User: The target is an ABM domain-containing protein from Cyanophyceae.

Target sequence: MVIELLKCKVDPDLREQYLQLDAEVWTKALAECPGFLGKEVWLNPQETSEVILVIRWATKEQWKAIPDEFLNRIEQLFLQQMGRTYKIVESAEYQVYGDRLFP

Starting nanobody, numbered sequentially along the chain: QVQLVESGGGLVQAGGSLRLSCAASGSLSGVYEMGWYRQAPGKQRELVAAILRYGAIEYADSVKGRFTLSRDNAKNTVYLQMNSLKPEDTAVYYCNVYRYGEYWGQGTQVTVSS

Co-folded model of the target and the binder:
Amino acid sequence: MVIELLKCKVDPDLREQYLQLDAEVWTKALAECPGFLGKEVWLNPQETSEVILVIRWATKEQWKAIPDEFLNRIEQLFLQQMGRTYKIVESAEYQVYGDRLFP
Amino acid sequence: QVQLVESGGGLVQAGGSLRLSCAASGSLSGVYEMGWYRQAPGKQRELVAAILRYGAIEYADSVKGRFTLSRDNAKNTVYLQMNSLKPEDTAVYYCNVYRYGEYWGQGTQVTVSS
């Protein structure tokens, strides 16, 4: 299992709108992709502009096999609704340590 | 070493054209988002154009139809073609890059004379 972690900076006044649209546009679309296992959102009580997206993928191969055209289309839909009120300021990949991930 | 190399600014008459470029090199190769912001004297820095992680592009309303942003992914370079320039476009133009943090160029002056 591989974790995609995205740290986002969002306009605090639009954070609820960002979270709703993230679920309806991004999460809904990714849930149709092979290898998607789930997504959770972490909020920082001390920093309201911070949103962390934690996306779980069964394999890196399935995650990286998503067509660029599909991702571009979803990004365009989201950008059209949110404008530049948000930014992805960090992206990281983690491998989950556990028996089911390694023989 | 992180490095942004900006070029293409200068003085031009109204109605003219300029092409800005910004290349990211060093530890910034393979960047997520690239774009241009500008700041005129006495004003806040504002978005001009940005290309996002998966290729979506946003333009400020004031430049739509006149400015075109393009990206060469192999070179981590973004180009801003500025056509039909107006005196209101006079500003310092800053390259902006996102990869494991936010990075700014030192800026290039664009001056549009009437």
């Amino acid at each position: 299992m591989v974790i995609e972690l995205l740290k986002c900076k969002v306009d605090p006044d639009l954070r609820e709108q960002y979270l709703q649209l993230d679920a309806e546009v991004w999460t809904k679309a990714l849930a149709e992709c092979p290898g998607f296992l789930g997504k959770e959102v972490w909020l920082n009580p001390q920093e309201t502009s911070e949103v962390i997206l934690v996306i779980r993928w069964a394999t890196k191969e399935q995650w990286k096999a998503i067509p660029d055209e599909f991702l571009n289309r979803i990004e365009q839909l989201f950008l059209q609704q949110m404008g530049r009120t948000y930014k992805i300021v960090e992206s990281a990949e983690y491998q989950v340590y556990g028996d089911r991930l390694f023989p | 070493q992180v490095q942004l190399v900006e070029s293409g600014g200068g003085l031009v008459q109204a109605g003219g054209s300029l092409r800005l470029s910004c290349a990211a090199s060093g530890s910034l190769s393979g960047v997520y988002e690239m774009g241009w912001y500008r700041q005129a004297p006495g004003k806040q820095r504002e978005l001009v154009a940005a290309i996002l992680r998966y290729g979506a592009i946003e333009y400020a309303d004031s430049v739509k139809g006149r400015f075109t942003l393009s990206r060469d992914n192999a070179k981590n370079t973004v180009y801003l073609q500025m056509n039909s320039l107006k005196p209101e476009d006079t500003a310092v133009y800053y390259c902006n890059v996102y990869r494991y943090g936010e990075y700014w160029g030192q800026g290039t002056q664009v001056t549009v004379s009437s």

Expert: All structures and binding effects here are computed, not measured.

User: The first trial is Y54S+G55F, in the binder's CDR2. Y54 rests against target W26, L71 and E75, with backbone hydrogen bonds to N72 and E75, and G55 makes another to E75. Does this gain affinity?

Expert: No, predicted affinity falls sharply, and no reliable binding pose emerges. Losing the ring or crowding the glycine's position could each be responsible.

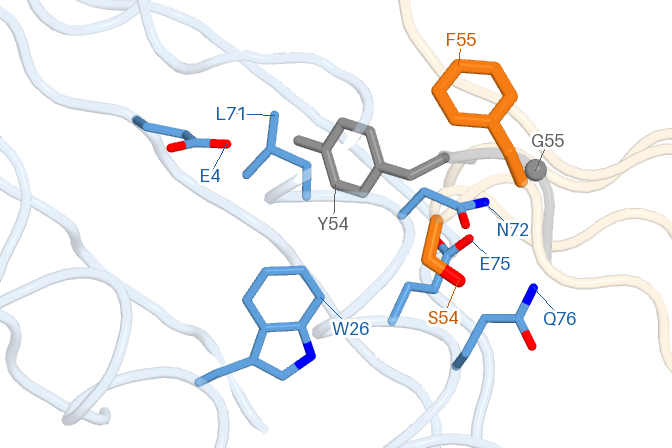
Y54S+G55F laid onto the earlier design's pose near target W26, L71 and E75, with old side chains gray, new ones orange and target residues blue. Here and below, any dashes link polar atoms that lie close in one sampled model; only those that persist from model to model count as bonds in the text.

User: In CDR3, Y98 hydrogen-bonds to target K87 and lies against K87 and V89. How would binding shift with Y98V?

Expert: It is predicted to strengthen greatly, making this the current lead. V98 keeps the V89 contact. Binder N96 now hydrogen-bonds to target K87, Y100 pairs backbones with target S91, and Y32 reaches target L6. The smaller side chain probably lets CDR3 settle against the target's strand.

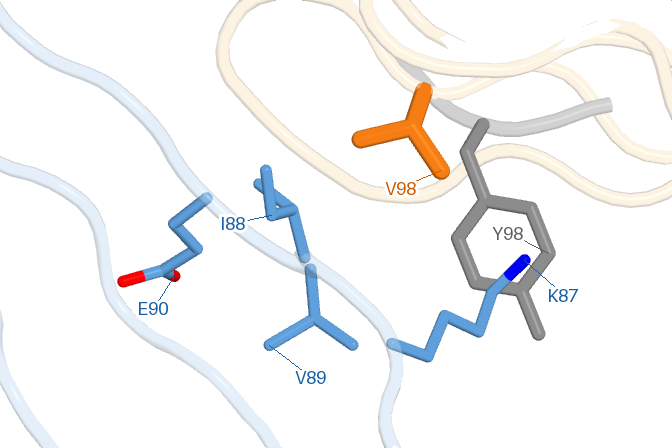
Y98V beside target K87 and V89.

User: A56 touches target E75 and Q76 and has a backbone bond to E75, while Y100 pairs with S91. Where does A56Y+Y100R land relative to the current lead?

Expert: Far below it in the predictions. Y56 meets target Q76 and L79 but loses the E75 bond, and R100 only grazes the strand. Binder R53 and Y54 each lose a backbone bond too, suggesting that CDR2 is displaced.

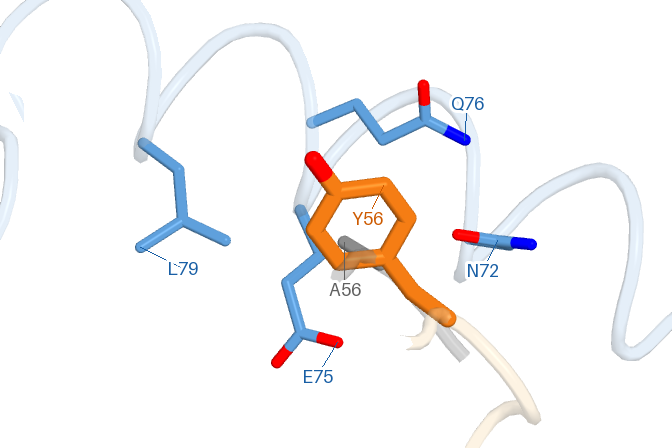
A56Y beside target E75, Q76 and L79.

User: Y54V+Y100W replaces the tyrosines at target W26 and S91. Does it bind more tightly or more loosely?

Expert: Much more loosely, by prediction, with no dependable pose. Valine may be too short to cover target W26 and L71, though the tryptophan could also contribute.

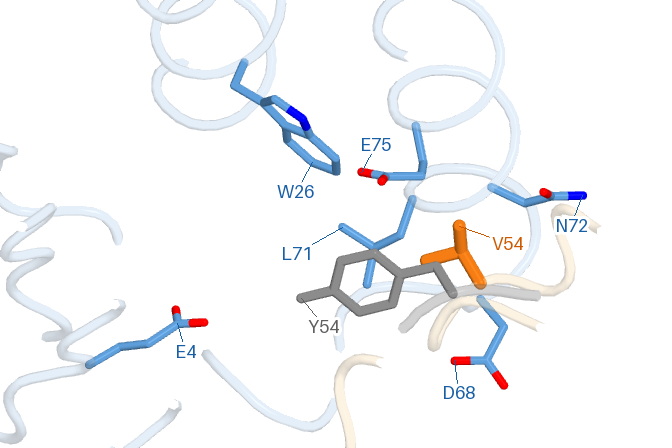
Y54V near target W26, L71 and E75.

User: How does Y54P alone, at the ring touching target W26 and L71, affect the favourability of binding?

Expert: Computed favourability drops steeply, and no convincing pose remains. Proline removes both the aromatic ring and the backbone NH, probably undermining packing and hydrogen bonding together.

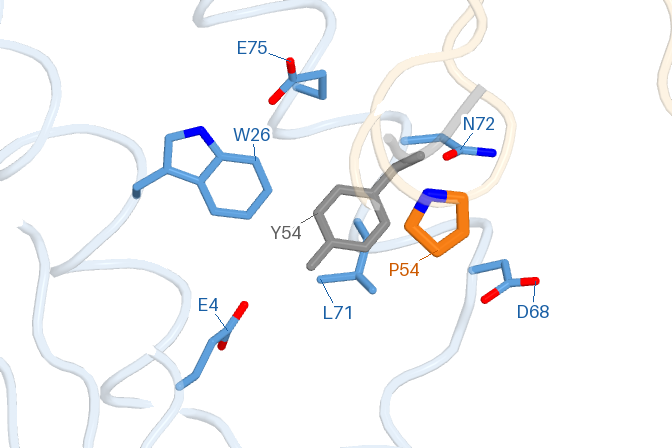
Y54P near target W26, N72 and E75.

User: In CDR1, E33 forms salt bridges with target R84 and K87, while G55 bonds to E75. If the current lead acquires E33Y+G55H, which way does binding move?

Expert: Far downward, the predictions say. Y33 loses both bridges, and H55 bonds to target D68 instead of E75. Either the missing charge or a shifted CDR2 could explain it.

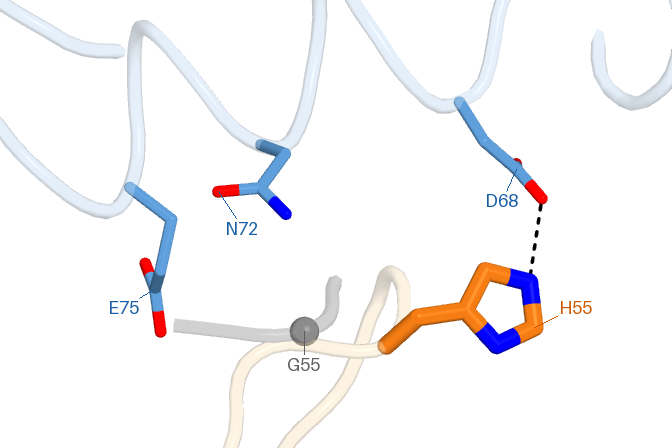
G55H near target D68, N72 and E75.

User: L52 touches target E75 and L79, and A56 sits against E75 and Q76. Does L52Y+A56K gain affinity?

Expert: No, predicted affinity is much lower, with no trustworthy pose. Two larger side chains may overcrowd the target's helix.

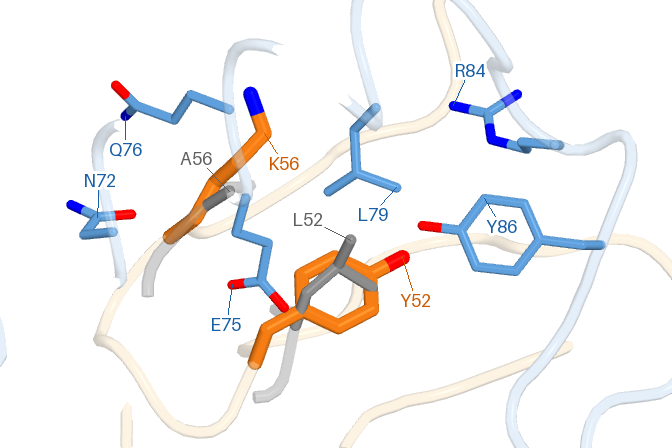
L52Y+A56K near target E75, Q76 and L79.

User: How would binding shift with Y54H, where the tyrosine contacts target W26, L71 and E75?

Expert: It is predicted to weaken. H54 keeps those contacts and both backbone bonds, but binder Y32 leaves target L6 and I88, and E33 loses its K87 bridge. A smaller, more polar ring seems to hold the pose less well.

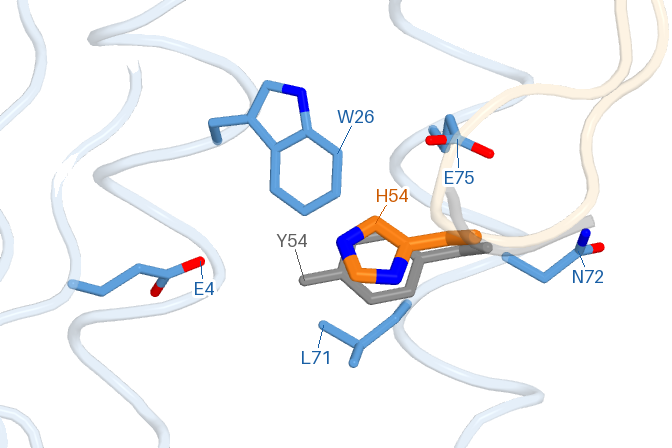
Y54H beside target W26, L71 and E75.

User: Where does Y54I+G55R land, replacing the ring on target W26 and the glycine bonded to E75?

Expert: Far below the current lead in the predictions, without a credible pose. Isoleucine may be a poor substitute for a flat ring, but the arginine's effect cannot be separated out.

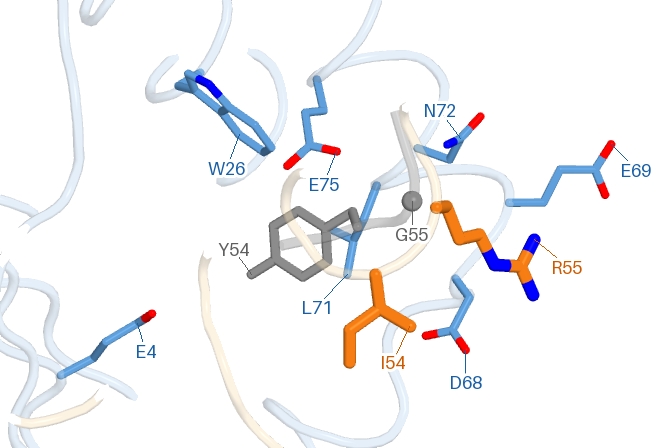
Y54I+G55R laid onto the earlier design's pose near target W26, D68 and E75.

User: Y32 touches target L6, I88 and S91. R53 forms a salt bridge with E4 and a backbone bond to E75, and Y100 pairs with S91. Is Y32W+R53F+Y100R tighter or looser?

Expert: It is predicted to be far looser, and its pose is uncertain. Phenylalanine cannot form the bridge to target E4, one plausible cause among the three edits.

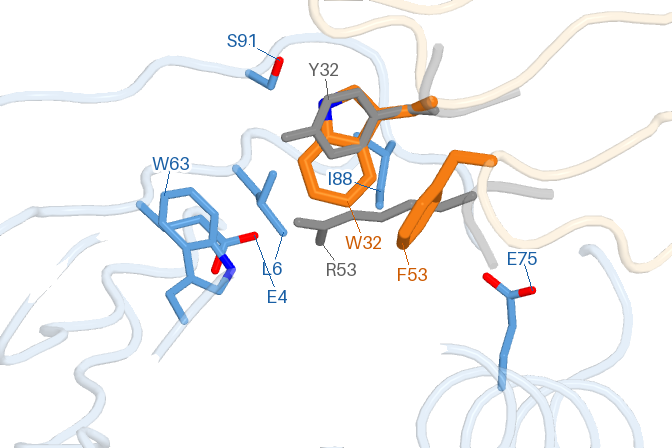
Y32W+R53F laid onto the earlier design's pose near target E4, L6 and I88.

User: A56 lies against target E75 and Q76, and G101 in CDR3 only brushes V89 and E90. How does A56S+G101R affect favourability?

Expert: Computed favourability rises, so this becomes the current lead. S56 keeps the backbone bond and adds hydrogen bonds to target N72 and E75. R101 remains peripheral, and binder E102 loses a salt bridge with target K87. A small hydroxyl plausibly suits this polar patch, though the serine is not tested alone.

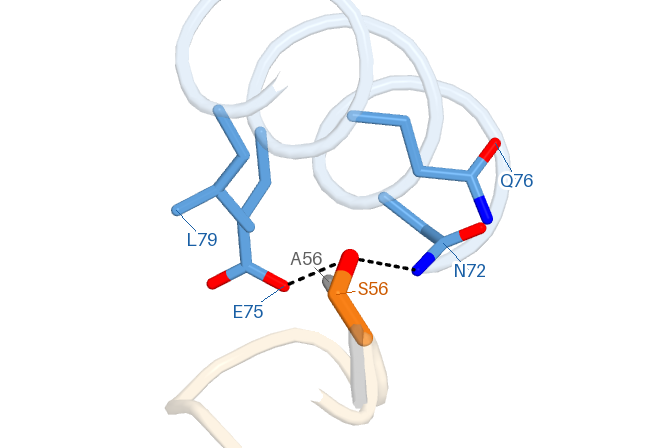
A56S beside target N72 and E75.

User: E33 bridges target R84 and K87, Y54 covers W26 and L71, and Y100 pairs with S91. Which way would E33W+Y54N+Y100L move binding?

Expert: Steeply downward, by prediction, leaving no reliable pose. Removing both the charge and the ring at 54 probably costs too much.

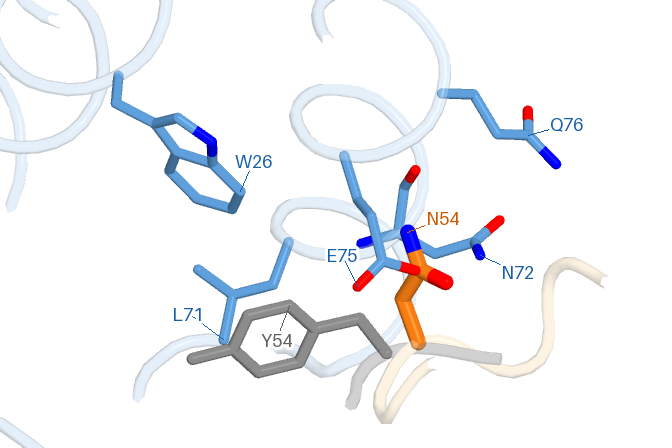
Y54N laid onto the earlier design's pose near target W26, L71 and N72.

User: L52 now touches target L79 and R84, Y54 rests on W26 and L71, and G55 bonds to E75. Does L52Y+Y54W+G55H gain affinity?

Expert: No, predicted affinity drops greatly. W54 keeps the tyrosine's contacts and adds target D68, and H55 keeps the E75 bond. However, binder Y52, E33 and Y37 all lose their contacts with target R84. The added bulk may pry that side away.

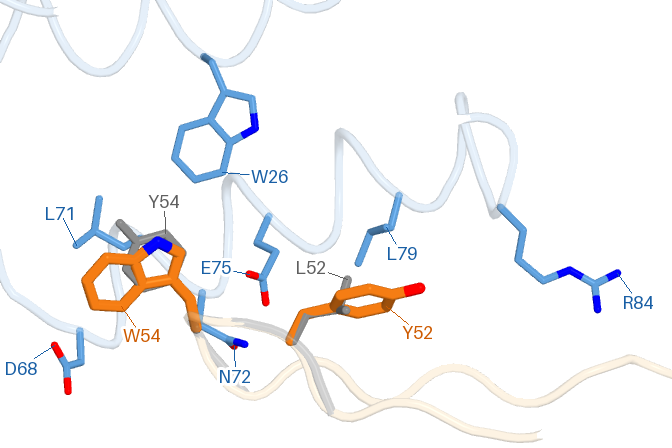
L52Y+Y54W near target W26, L71, L79 and R84.

User: G55 has its backbone bond to target E75, and R101 skims V89 and E90. How would binding shift with G55P+R101K?

Expert: It is expected to weaken greatly. P55 touches target D68 and loses the E75 bond, as does binder R53, while K101 stays peripheral. Proline, lacking a backbone NH, is the likelier cause.

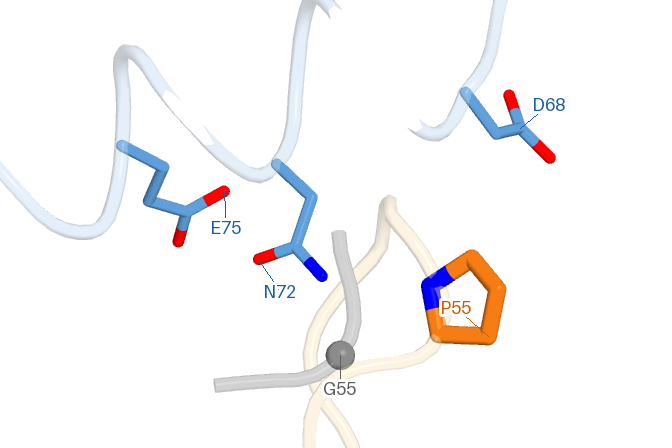
G55P near target D68, N72 and E75.

User: Where does Y54R land, replacing the ring against target W26, L71, N72 and E75?

Expert: Far below the current lead in the predictions, with no settled pose. Despite acidic neighbours on the target, the site appears to prefer an aromatic ring to a positive charge.

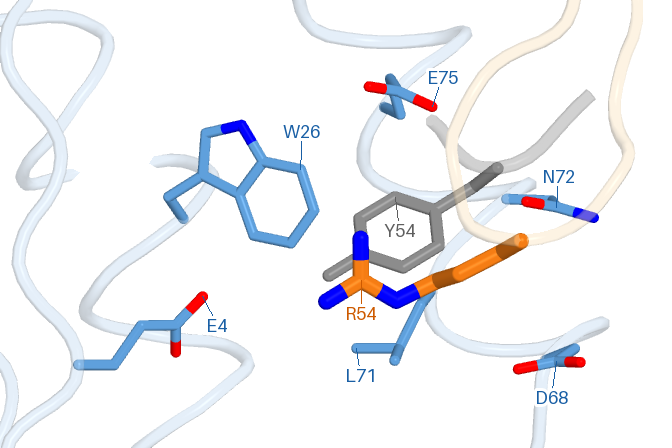
Y54R near target W26, D68 and E75.

User: L52 contacts target L79 and R84, while R101 hardly reaches V89 and E90. Is L52T+R101M tighter or looser?

Expert: Much looser, as modelled. T52 hydrogen-bonds to target E75 but gives up L79 and R84, and M101 makes little contact. Binder E33 and Y37 also lose their bonds to R84. Leucine's hydrophobic reach probably matters more than the new hydrogen bond.

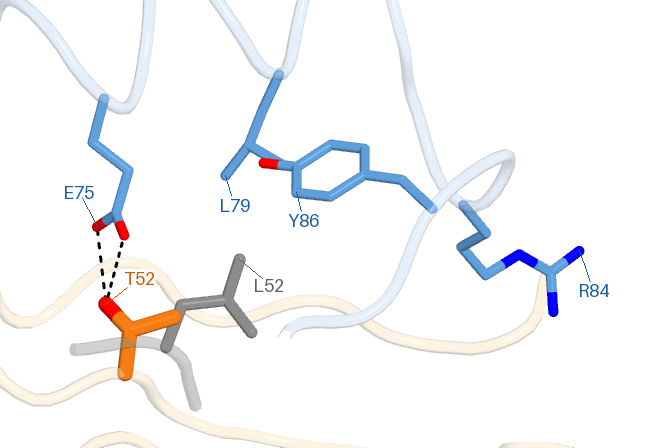
L52T near target E75, L79 and R84.

User: Y32 touches target L6, I88 and S91, E58 lies against L79 and R84, and R99 has a backbone bond to S91. How does Y32L+E58Y+R99L affect favourability?

Expert: It goes up in the predictions, giving a new current lead. L32 makes only light contact, while Y58 and L99 keep their predecessors' partners. The salt bridge to target K87 passes from binder E33 to E102. Tyrosine may cover target L79 better than glutamate, but the contacts do not clearly explain the gain.

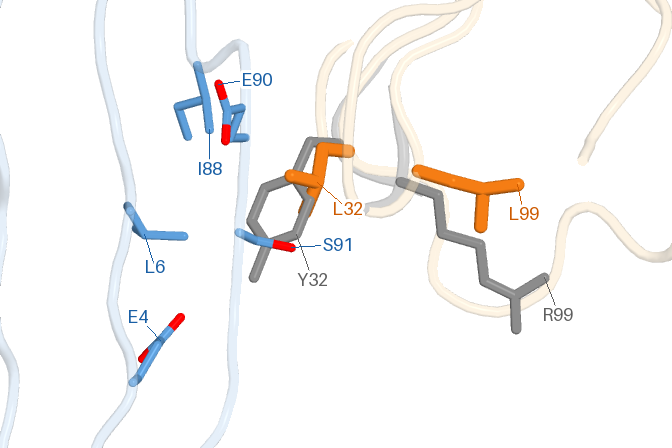
Y32L+R99L near target L6, I88 and S91.

User: R101 only brushes target V89 and E90. Which way would R101V move binding?

Expert: Probably nowhere: predicted binding stays about level, and the current lead keeps R101. V101 rests against target E90, but this position seems to contribute little.

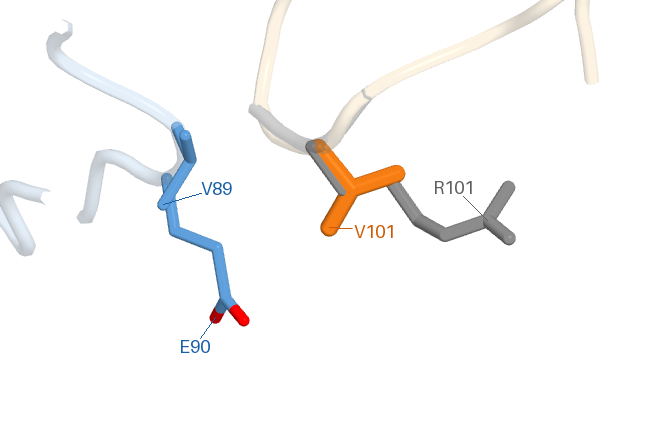
R101V beside target V89 and E90.

User: Which design is best overall?

Expert: The one carrying Y32L+A56S+E58Y+Y98V+R99L+G101R. It has a confidently modelled interface and is predicted to bind far better than the start.

Final sequence: QVQLVESGGGLVQAGGSLRLSCAASGSLSGVLEMGWYRQAPGKQRELVAAILRYGSIYYADSVKGRFTLSRDNAKNTVYLQMNSLKPEDTAVYYCNVVLYREYWGQGTQVTVSS

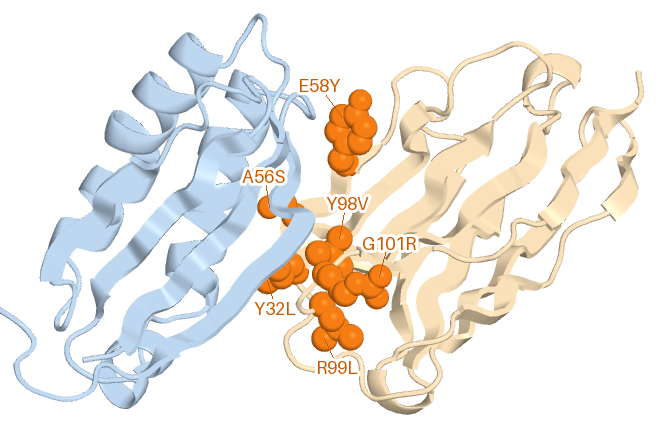
The final complex, with the target pale blue, the binder pale orange and side chains that differ from the start as orange spheres.

User: What does this target want from a binder?

Expert: The predictions favor a CDR2 fitted closely to the target's helices. Binder Y54 covers target W26 and L71, the backbone of residues 53 to 56 bonds to target E75, and a small serine at 56 adds hydrogen bonds. Binder L52 and Y58 provide hydrophobic cover for target L79.

Along the target's strand, they favor a compact valine at binder 98, with binder residues 99, 100 and 102 making backbone bonds to target S91 and V89. Charges are complementary: binder R53 meets target E4, E33 meets R84, and E102 meets K87. Binder position 101 accepts arginine or valine.

They disfavor replacing Y54, especially with a non-aromatic residue. Replacing binder E33, L52, R53, G55 or Y100, or putting a large side chain at 56, also accompanies big predicted losses, although those edits appear only in combinations.